Engineer: The target is a DUF6894 domain-containing protein from an unclassified Mesorhizobium, with this sequence: MPRYFFDFHNDGEESTDDEGSEWESQQDAIDEAVRALVEITRELLPGTQQKELALRVFDDARGPVATATIRFEVTT

The starting binder is a nanobody: QVQLVESGGGLVRTGGSLRLSCAASGSVLSKNRVKWYRQAPGLQREWIATILEGGLVLYASSVEGRFTGSRENEETVYLYLNNLEPEDTAVYYCEVWVREIDVRYWGQGTQVTVSS

Predicted structure:
Amino acid sequence: MPRYFFDFHNDGEESTDDEGSEWESQQDAIDEAVRALVEITRELLPGTQQKELALRVFDDARGPVATATIRFEVTT
Amino acid sequence: QVQLVESGGGLVRTGGSLRLSCAASGSVLSKNRVKWYRQAPGLQREWIATILEGGLVLYASSVEGRFTGSRENEETVYLYLNNLEPEDTAVYYCEVWVREIDVRYWGQGTQVTVSS
Repeated sequence: MPRYFFDFHNDGEESTDDEGSEWESQQDAIDEAVRALVEITRELLPGTQQKELALRVFDDARGPVATATIRFEVTT
Repeated sequence: QVQLVESGGGLVRTGGSLRLSCAASGSVLSKNRVKWYRQAPGLQREWIATILEGGLVLYASSVEGRFTGSRENEETVYLYLNNLEPEDTAVYYCEVWVREIDVRYWGQGTQVTVSS
């Protein structure tokens, strides 16, 4: 199965996925990025007024595939 | 049915280190994301880390830089606890989400106690 890499951005903190994981298709990898980002958002958003989280998806050659982004803001 | 077993907890002094293990038979850990939580008596469960299917680890800010998660093999995941402080005292649990059937499993937990 093809291998994909998922780098994580949290308001300027960056984590690089050096290992990657196998997914049956590019769309499956994108769907996983979205699912993972939603789950992490649940853990990180409570108590914040502003947050930007992203997962960037790359293929085997480190070519960009997609970026899933959540931007959260409370304005009053 | 999935059986998760946490182990590796114990009593250590401030500044000490422990390695926690999460074990399950088969490929359930290697095919699914694994989360670590902790809970002290009377407090809400606190998320510590998530190990994604590929091994990328995301940490809560309270433990980043001190704790390291990793996958050992198909049946074992580790959480390395370094520079422990009394506030790290809690029961530590691993959780796996088996997405094919949308079910979450927890183990019984392992006690970590940090003395000053």

What is the site like?

Analyst: The target's helices supply acidic E32, E39 and E43, basic R35, and nonpolar A36, I40 and L44. Its strands add hydrophobic F6, F8 and L55 alongside E13, S15, T16 and D17, and its loops contribute G20, S21 and W23. Every structure and outcome here is computed, not measured. Numbering runs sequentially along each chain, with no antibody scheme. The starting nanobody has no reliably predicted placement on the target.

Engineer: What does G to D at position 55, in CDR2, do?

Analyst: The variant ranks lower than the start. Aspartate adds charge and restricts a flexible backbone, but neither design has a dependable pose, so contacts cannot explain the result.

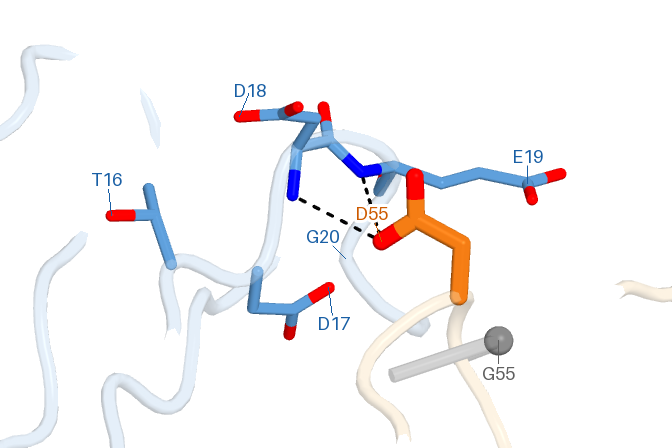
G to D at position 55, with the old residue in gray, the new side chain in orange and target T16 through G20 in blue. Dashes in these pictures mark polar contacts in a single prediction; the text counts only contacts that most of the models share.

Engineer: And G to T at position 54 with L to H at position 58?

Analyst: This CDR2 pair comes out behind the start in the prediction. The placement remains uncertain, and the effects of the two changes cannot be separated.

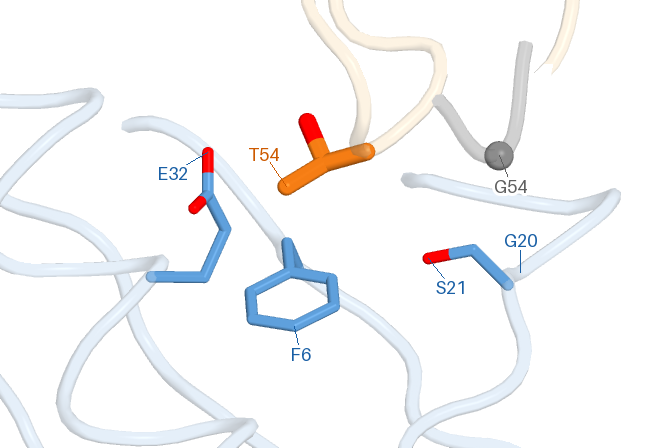
G to T at position 54, with target F6, G20, S21 and E32.

Engineer: How about L to N at position 56, in the same loop?

Analyst: The calculation disfavors it. A polar amide replaces a hydrophobic side chain, which may remove useful nonpolar surface, though there is no trustworthy pose to show where.

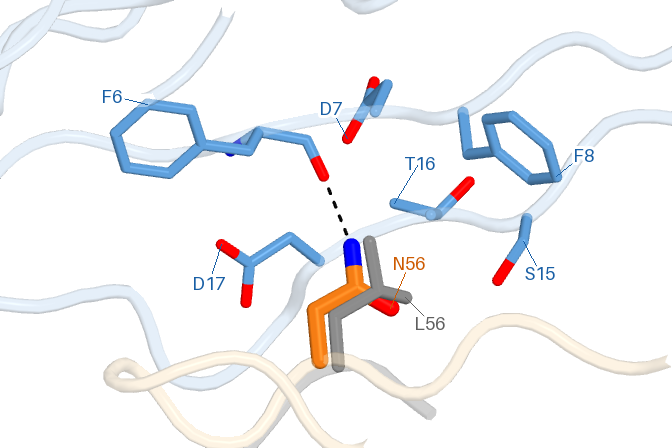
L to N at position 56, with target F6, F8, S15 and D17.

Engineer: What about G to A at position 54 alone?

Analyst: It ranks lower, so the start remains the running best. No contacts can be assigned, but a penalty for a single methyl group hints that this position needs glycine's small size or backbone freedom.

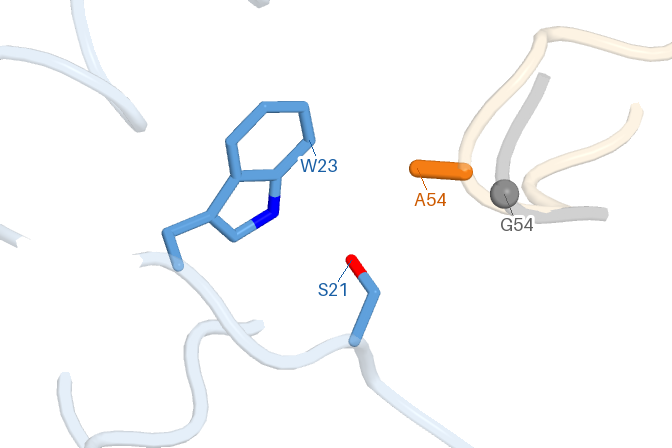
G to A at position 54, with target S21 and W23 and the old binder laid onto the new pose.

Engineer: And E to I at position 53?

Analyst: The modelled interaction gets stronger, and this becomes the running best. The binder now takes a defined pose, with I53 in CDR2 resting against target W23. Isoleucine plausibly suits that aromatic ring better than glutamate does, and shedding a negative charge may help beside an acidic surface.

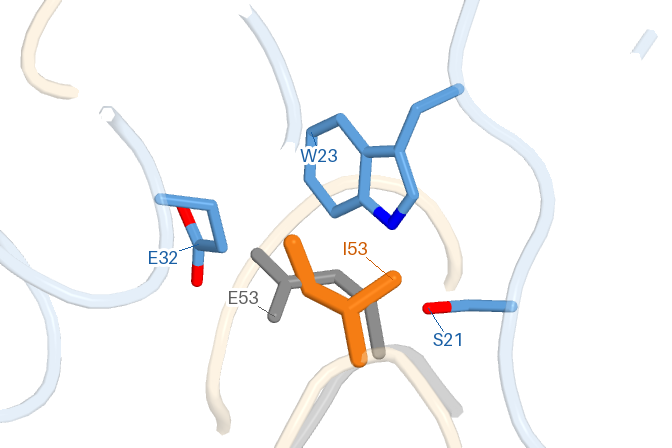
E to I at position 53, with target S21, W23 and E32.

Engineer: With I53 kept, what about G to A at position 54 plus L to M at position 58?

Analyst: That ranks far lower. In the running best, binder G54 grazes target D17, E19, G20 and S21, while binder L58 sits against target F8 and I40. The variant has no clear placement. Alanine's earlier result makes it a suspect, but methionine could contribute too.

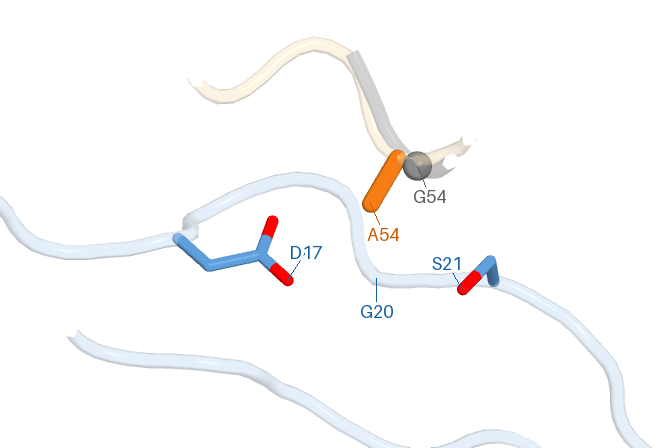
G to A at position 54, with target D17, G20 and S21.

Engineer: How does L to F at position 58 fare?

Analyst: It is expected to reduce affinity. Leucine's packing with target F8 and I40 gives way to an uncertain pose. Phenylalanine is also hydrophobic, so its larger, rigid shape is the likelier problem.

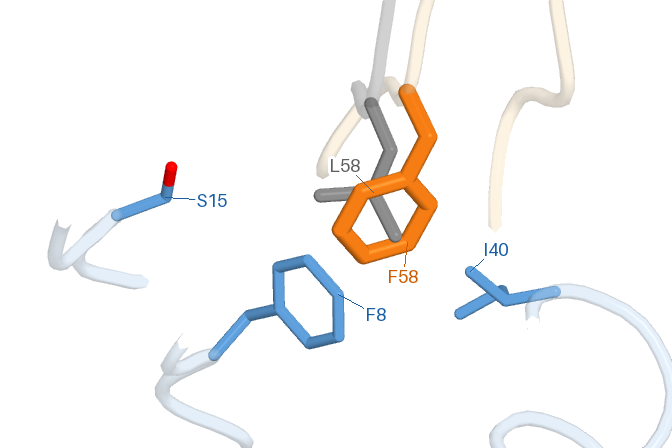
L to F at position 58, with target F8, S15 and I40.

Engineer: And L to I at position 52, also in CDR2?

Analyst: The prediction puts it behind. Binder L52 only brushes target A36, yet with isoleucine the pose is no longer reliable. That faint contact explains little, though branching closer to the backbone might disturb the loop.

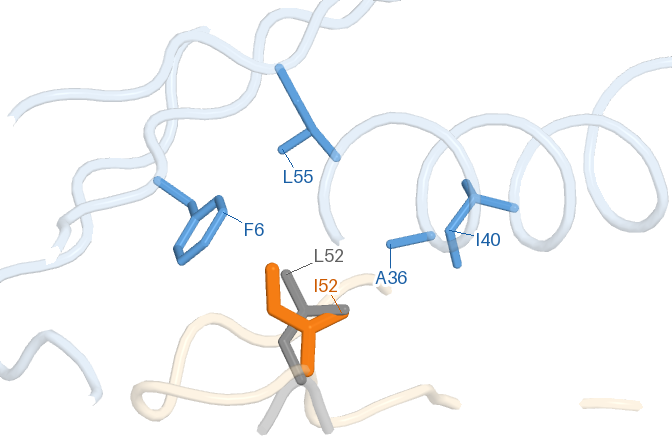
L to I at position 52, with target F6, A36, I40 and L55.

Engineer: What happens with L to D at position 56?

Analyst: The modelled interaction gets much weaker. Binder L56 lies against target S15 and D17, whereas the variant cannot be placed with confidence. Aspartate probably gives up packing surface while bringing a negative charge close to that of target D17.

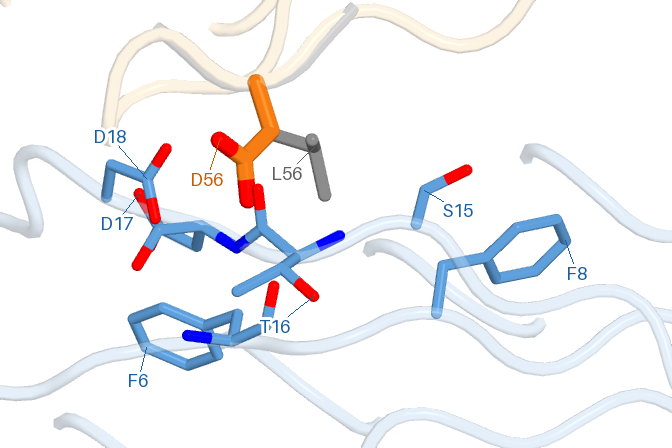
L to D at position 56, laid onto the earlier design's pose, with target F6, F8, S15 and D17.

Engineer: And G to N at position 54?

Analyst: It is strongly disfavored by the calculation. Glycine's glancing approach to the target around G20 and S21 is replaced by an unresolved pose. As with alanine, crowding or lost backbone freedom could be responsible.

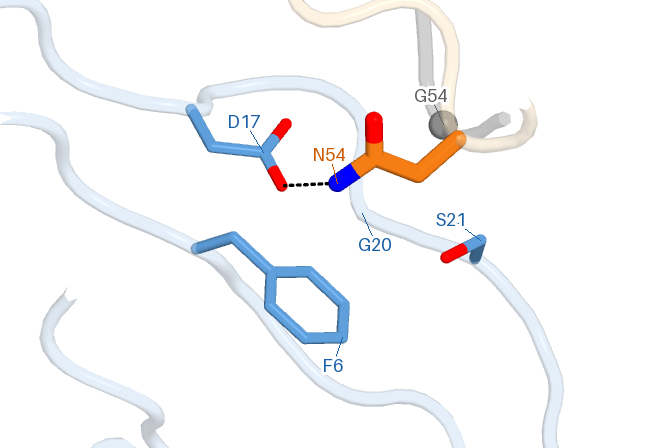
G to N at position 54, with target F6, D17, G20 and S21.

Engineer: What about L to N at position 58?

Analyst: This variant ranks far below the running best and lacks a dependable pose. Asparagine is close to leucine in size, but its amide seeks hydrogen bonds, making it a likely mismatch for leucine's nonpolar partners, target F8 and I40.

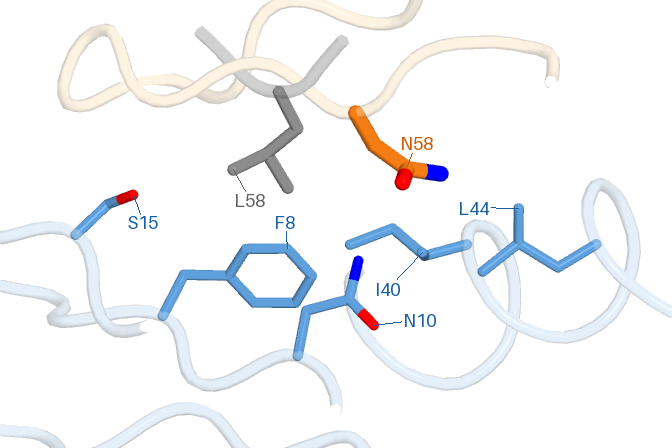
L to N at position 58, with target F8, N10, S15, I40 and L44.

Engineer: And L to Y at position 58?

Analyst: Tyrosine comes out behind in the prediction. Again no clear placement replaces leucine's contact with target F8 and I40. Together with phenylalanine, this suggests that an aromatic ring is too bulky here.

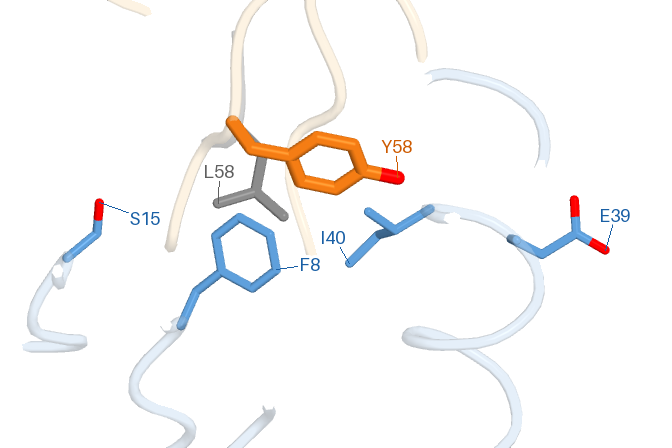
L to Y at position 58, with target F8, S15, E39 and I40.

Engineer: How does L to Y at position 52 compare?

Analyst: It ranks lower. Where leucine skims target A36, tyrosine presses against target E39 and I40, and the pose shifts. Binder I53 gains packing with target F6 and E32, and binder L56 with target F8. However, binder R33 loses its salt bridge to target E32 and its contact with A36, while binder Y37 loses its hydrogen bond to target E43. The added packing apparently fails to repay those losses.

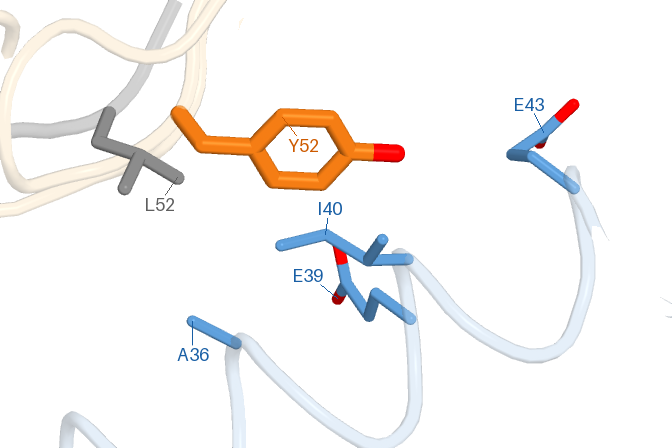
L to Y at position 52, with target A36, E39, I40 and E43.

Engineer: In CDR1, what does R to N at position 33 do?

Analyst: The change is expected to reduce affinity. Binder R33 forms a salt bridge with target E32 and leans on A36; with asparagine, the placement becomes uncertain. The short, neutral side chain presumably lacks both the reach and the charge for this acidic helix.

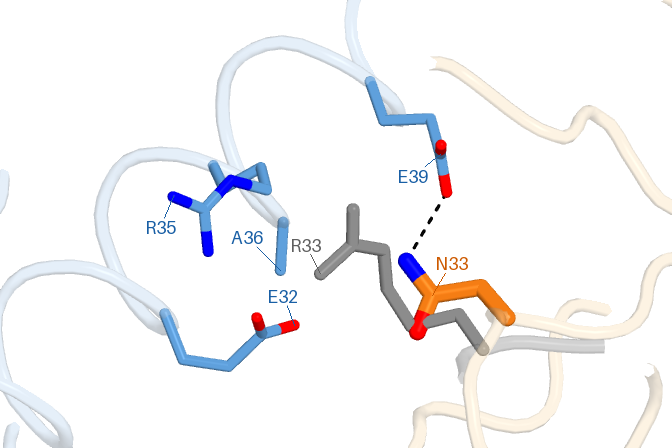
R to N at position 33, with target E32, R35, A36 and E39.

Engineer: And R to N at position 104, in CDR3?

Analyst: The calculation favors it, so N104 joins I53 in the running best. The arginine makes only marginal contact with target E39, and the asparagine has no consistent target partner. The contacts do not explain this gain.

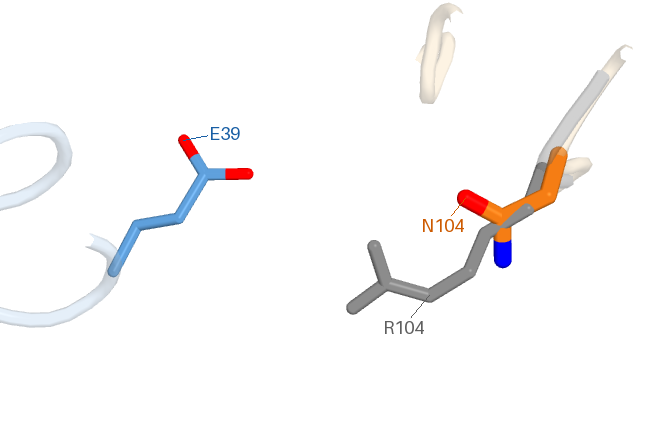
R to N at position 104, with target E39.

Engineer: What about T to I at position 50, in CDR2?

Analyst: It is expected to enhance affinity and is carried forward. Threonine hardly reaches target I40, whereas isoleucine packs against both E39 and I40. Binder R33 also gains contact with target R35. Isoleucine keeps threonine's branching but is larger and lacks the hydroxyl, so it probably fills the space against the helix better.

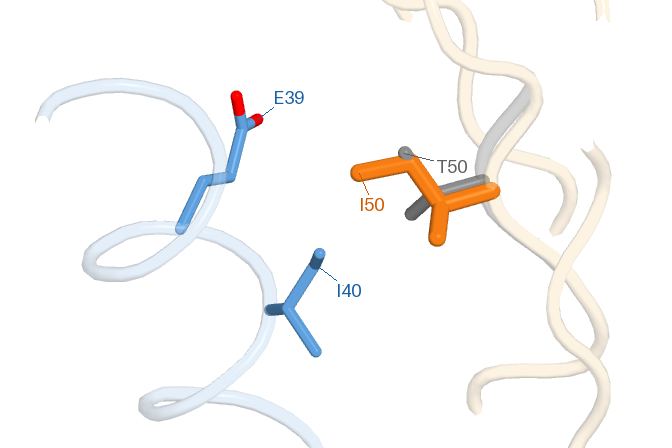
T to I at position 50, with target E39 and I40.

Engineer: And I to L at position 53 with L to M at position 58?

Analyst: The pair falls far behind in the prediction. Binder L53 keeps isoleucine's packing with target E32 and adds a backbone hydrogen bond to it, but loses W23. Binder M58 retains target F8 and I40 and also reaches L55.

Elsewhere, binder R33 gains packing with target E32 and E39, and binder R45 forms a salt bridge with target E43. Lost are binder K35's packing with target E39, binder Y37's hydrogen bond to target E43, and binder L56's contact with target S15. The losses seem to outweigh the gains, but neither change can be blamed alone.

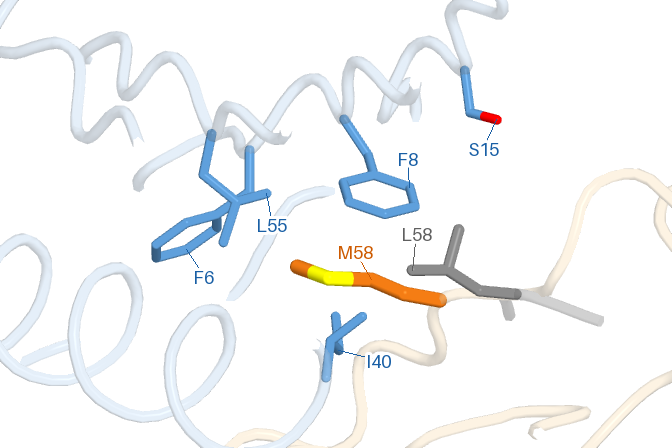
L to M at position 58, with target F6, F8, S15, I40 and L55.

Engineer: How about G to Y at position 54?

Analyst: The modelled interaction gets weaker. Glycine's light contacts give way to tyrosine packing against target S21 and W23, and the binder shifts. Binder R33 gains packing with target E39, binder W47 with target F8, and binder R45 makes a salt bridge to target E43. Meanwhile, binder I53 leaves target W23, binder L56 leaves target S15, and binder Y37 loses its hydrogen bond to target E43. The ring appears to win its contacts by displacing more useful ones.

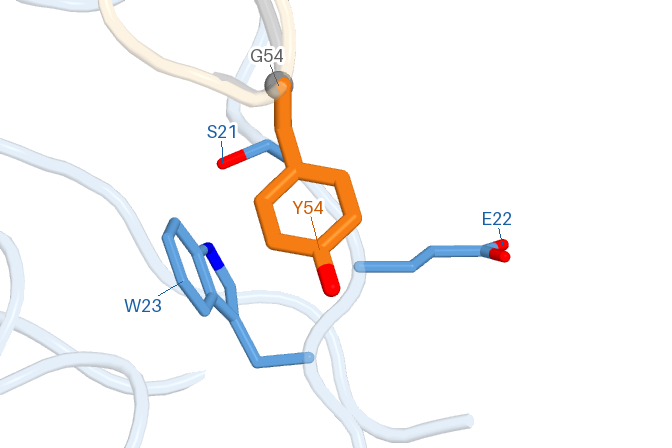
G to Y at position 54, with target S21, E22 and W23 and the old binder laid onto the new pose.

Engineer: And L to F at position 56 with L to V at position 58?

Analyst: This variant ranks higher and becomes the running best. Binder F56 keeps leucine's contacts with target S15 and D17 and extends to F6, F8, T16 and L55. The smaller binder V58 still meets target F8 and I40. Binder R33 gains packing with target E39, binder L52 settles against target A36, and binder I53 adds a backbone hydrogen bond to target E32, although binder K35 loses its packing with target E39. Valine may leave room for the ring to cover the strands, but neither change is assessed alone.

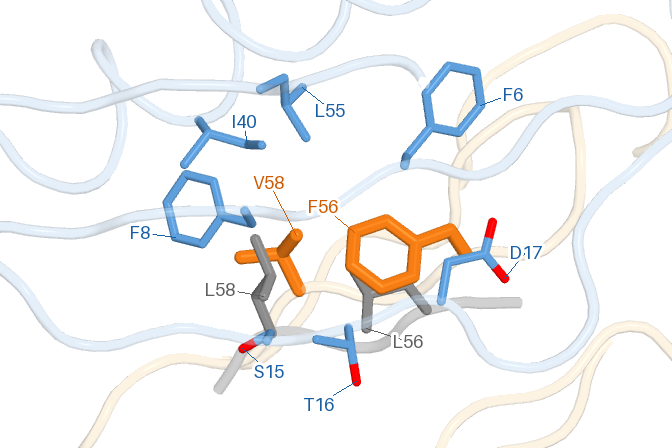
L to F at position 56 and L to V at position 58, with target F6, F8, S15, D17, I40 and L55.

Engineer: Which design is best overall?

Analyst: The one carrying I50, I53, F56, V58 and N104. It ranks far higher than the start and has a confidently predicted interface. Its sequence is: QVQLVESGGGLVRTGGSLRLSCAASGSVLSKNRVKWYRQAPGLQREWIAIILIGGFVVYASSVEGRFTGSRENEETVYLYLNNLEPEDTAVYYCEVWVREIDVNYWGQGTQVTVSS

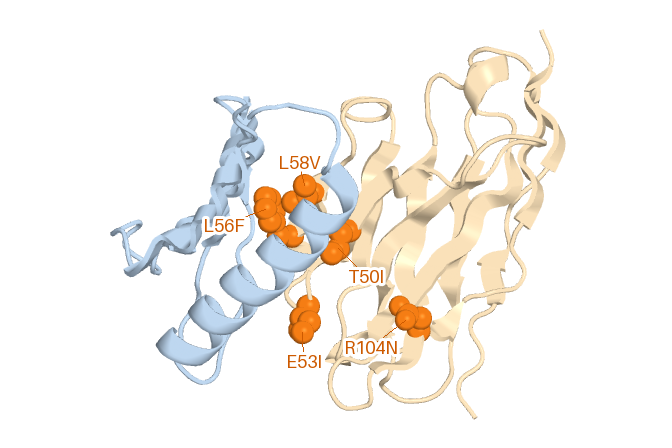
The whole final complex, with the target pale blue, the binder pale orange and side chains that differ from the start as orange spheres.

Engineer: What does this target want from a binder?

Analyst: The predictions favor a hydrophobic CDR2 with closely matched shapes. Binder I50 covers target E39 and I40, binder L52 meets target A36, and binder I53 lies against target W23 and E32. An aromatic F56 paired with a compact V58 suits the patch around target F8.

They also favor positive charges and hydrogen bond donors facing the acidic helix. Binder R33 forms salt bridges with target E32 and E39, and binder K35 with target E39 and E43. In the binder's framework, Y37 hydrogen bonds to target E43, and W47 rests on target E43 and L44. Binder W97 adds packing with target E39. Binder E64 and R99 contact target S15 and R35 respectively, though each sits near a like charge, target E13 for the former and R35 itself for the latter.

The calculation prefers glycine at binder position 54, glycine over aspartate at 55, and, for unclear reasons, asparagine over arginine at 104. It disfavors glutamate at 53, small polar or acidic residues at 56, asparagine or aromatic rings at 58, isoleucine or tyrosine at 52, and asparagine in place of R33. Extra packing is disfavored in the variants where it comes at the cost of established polar links to the helix.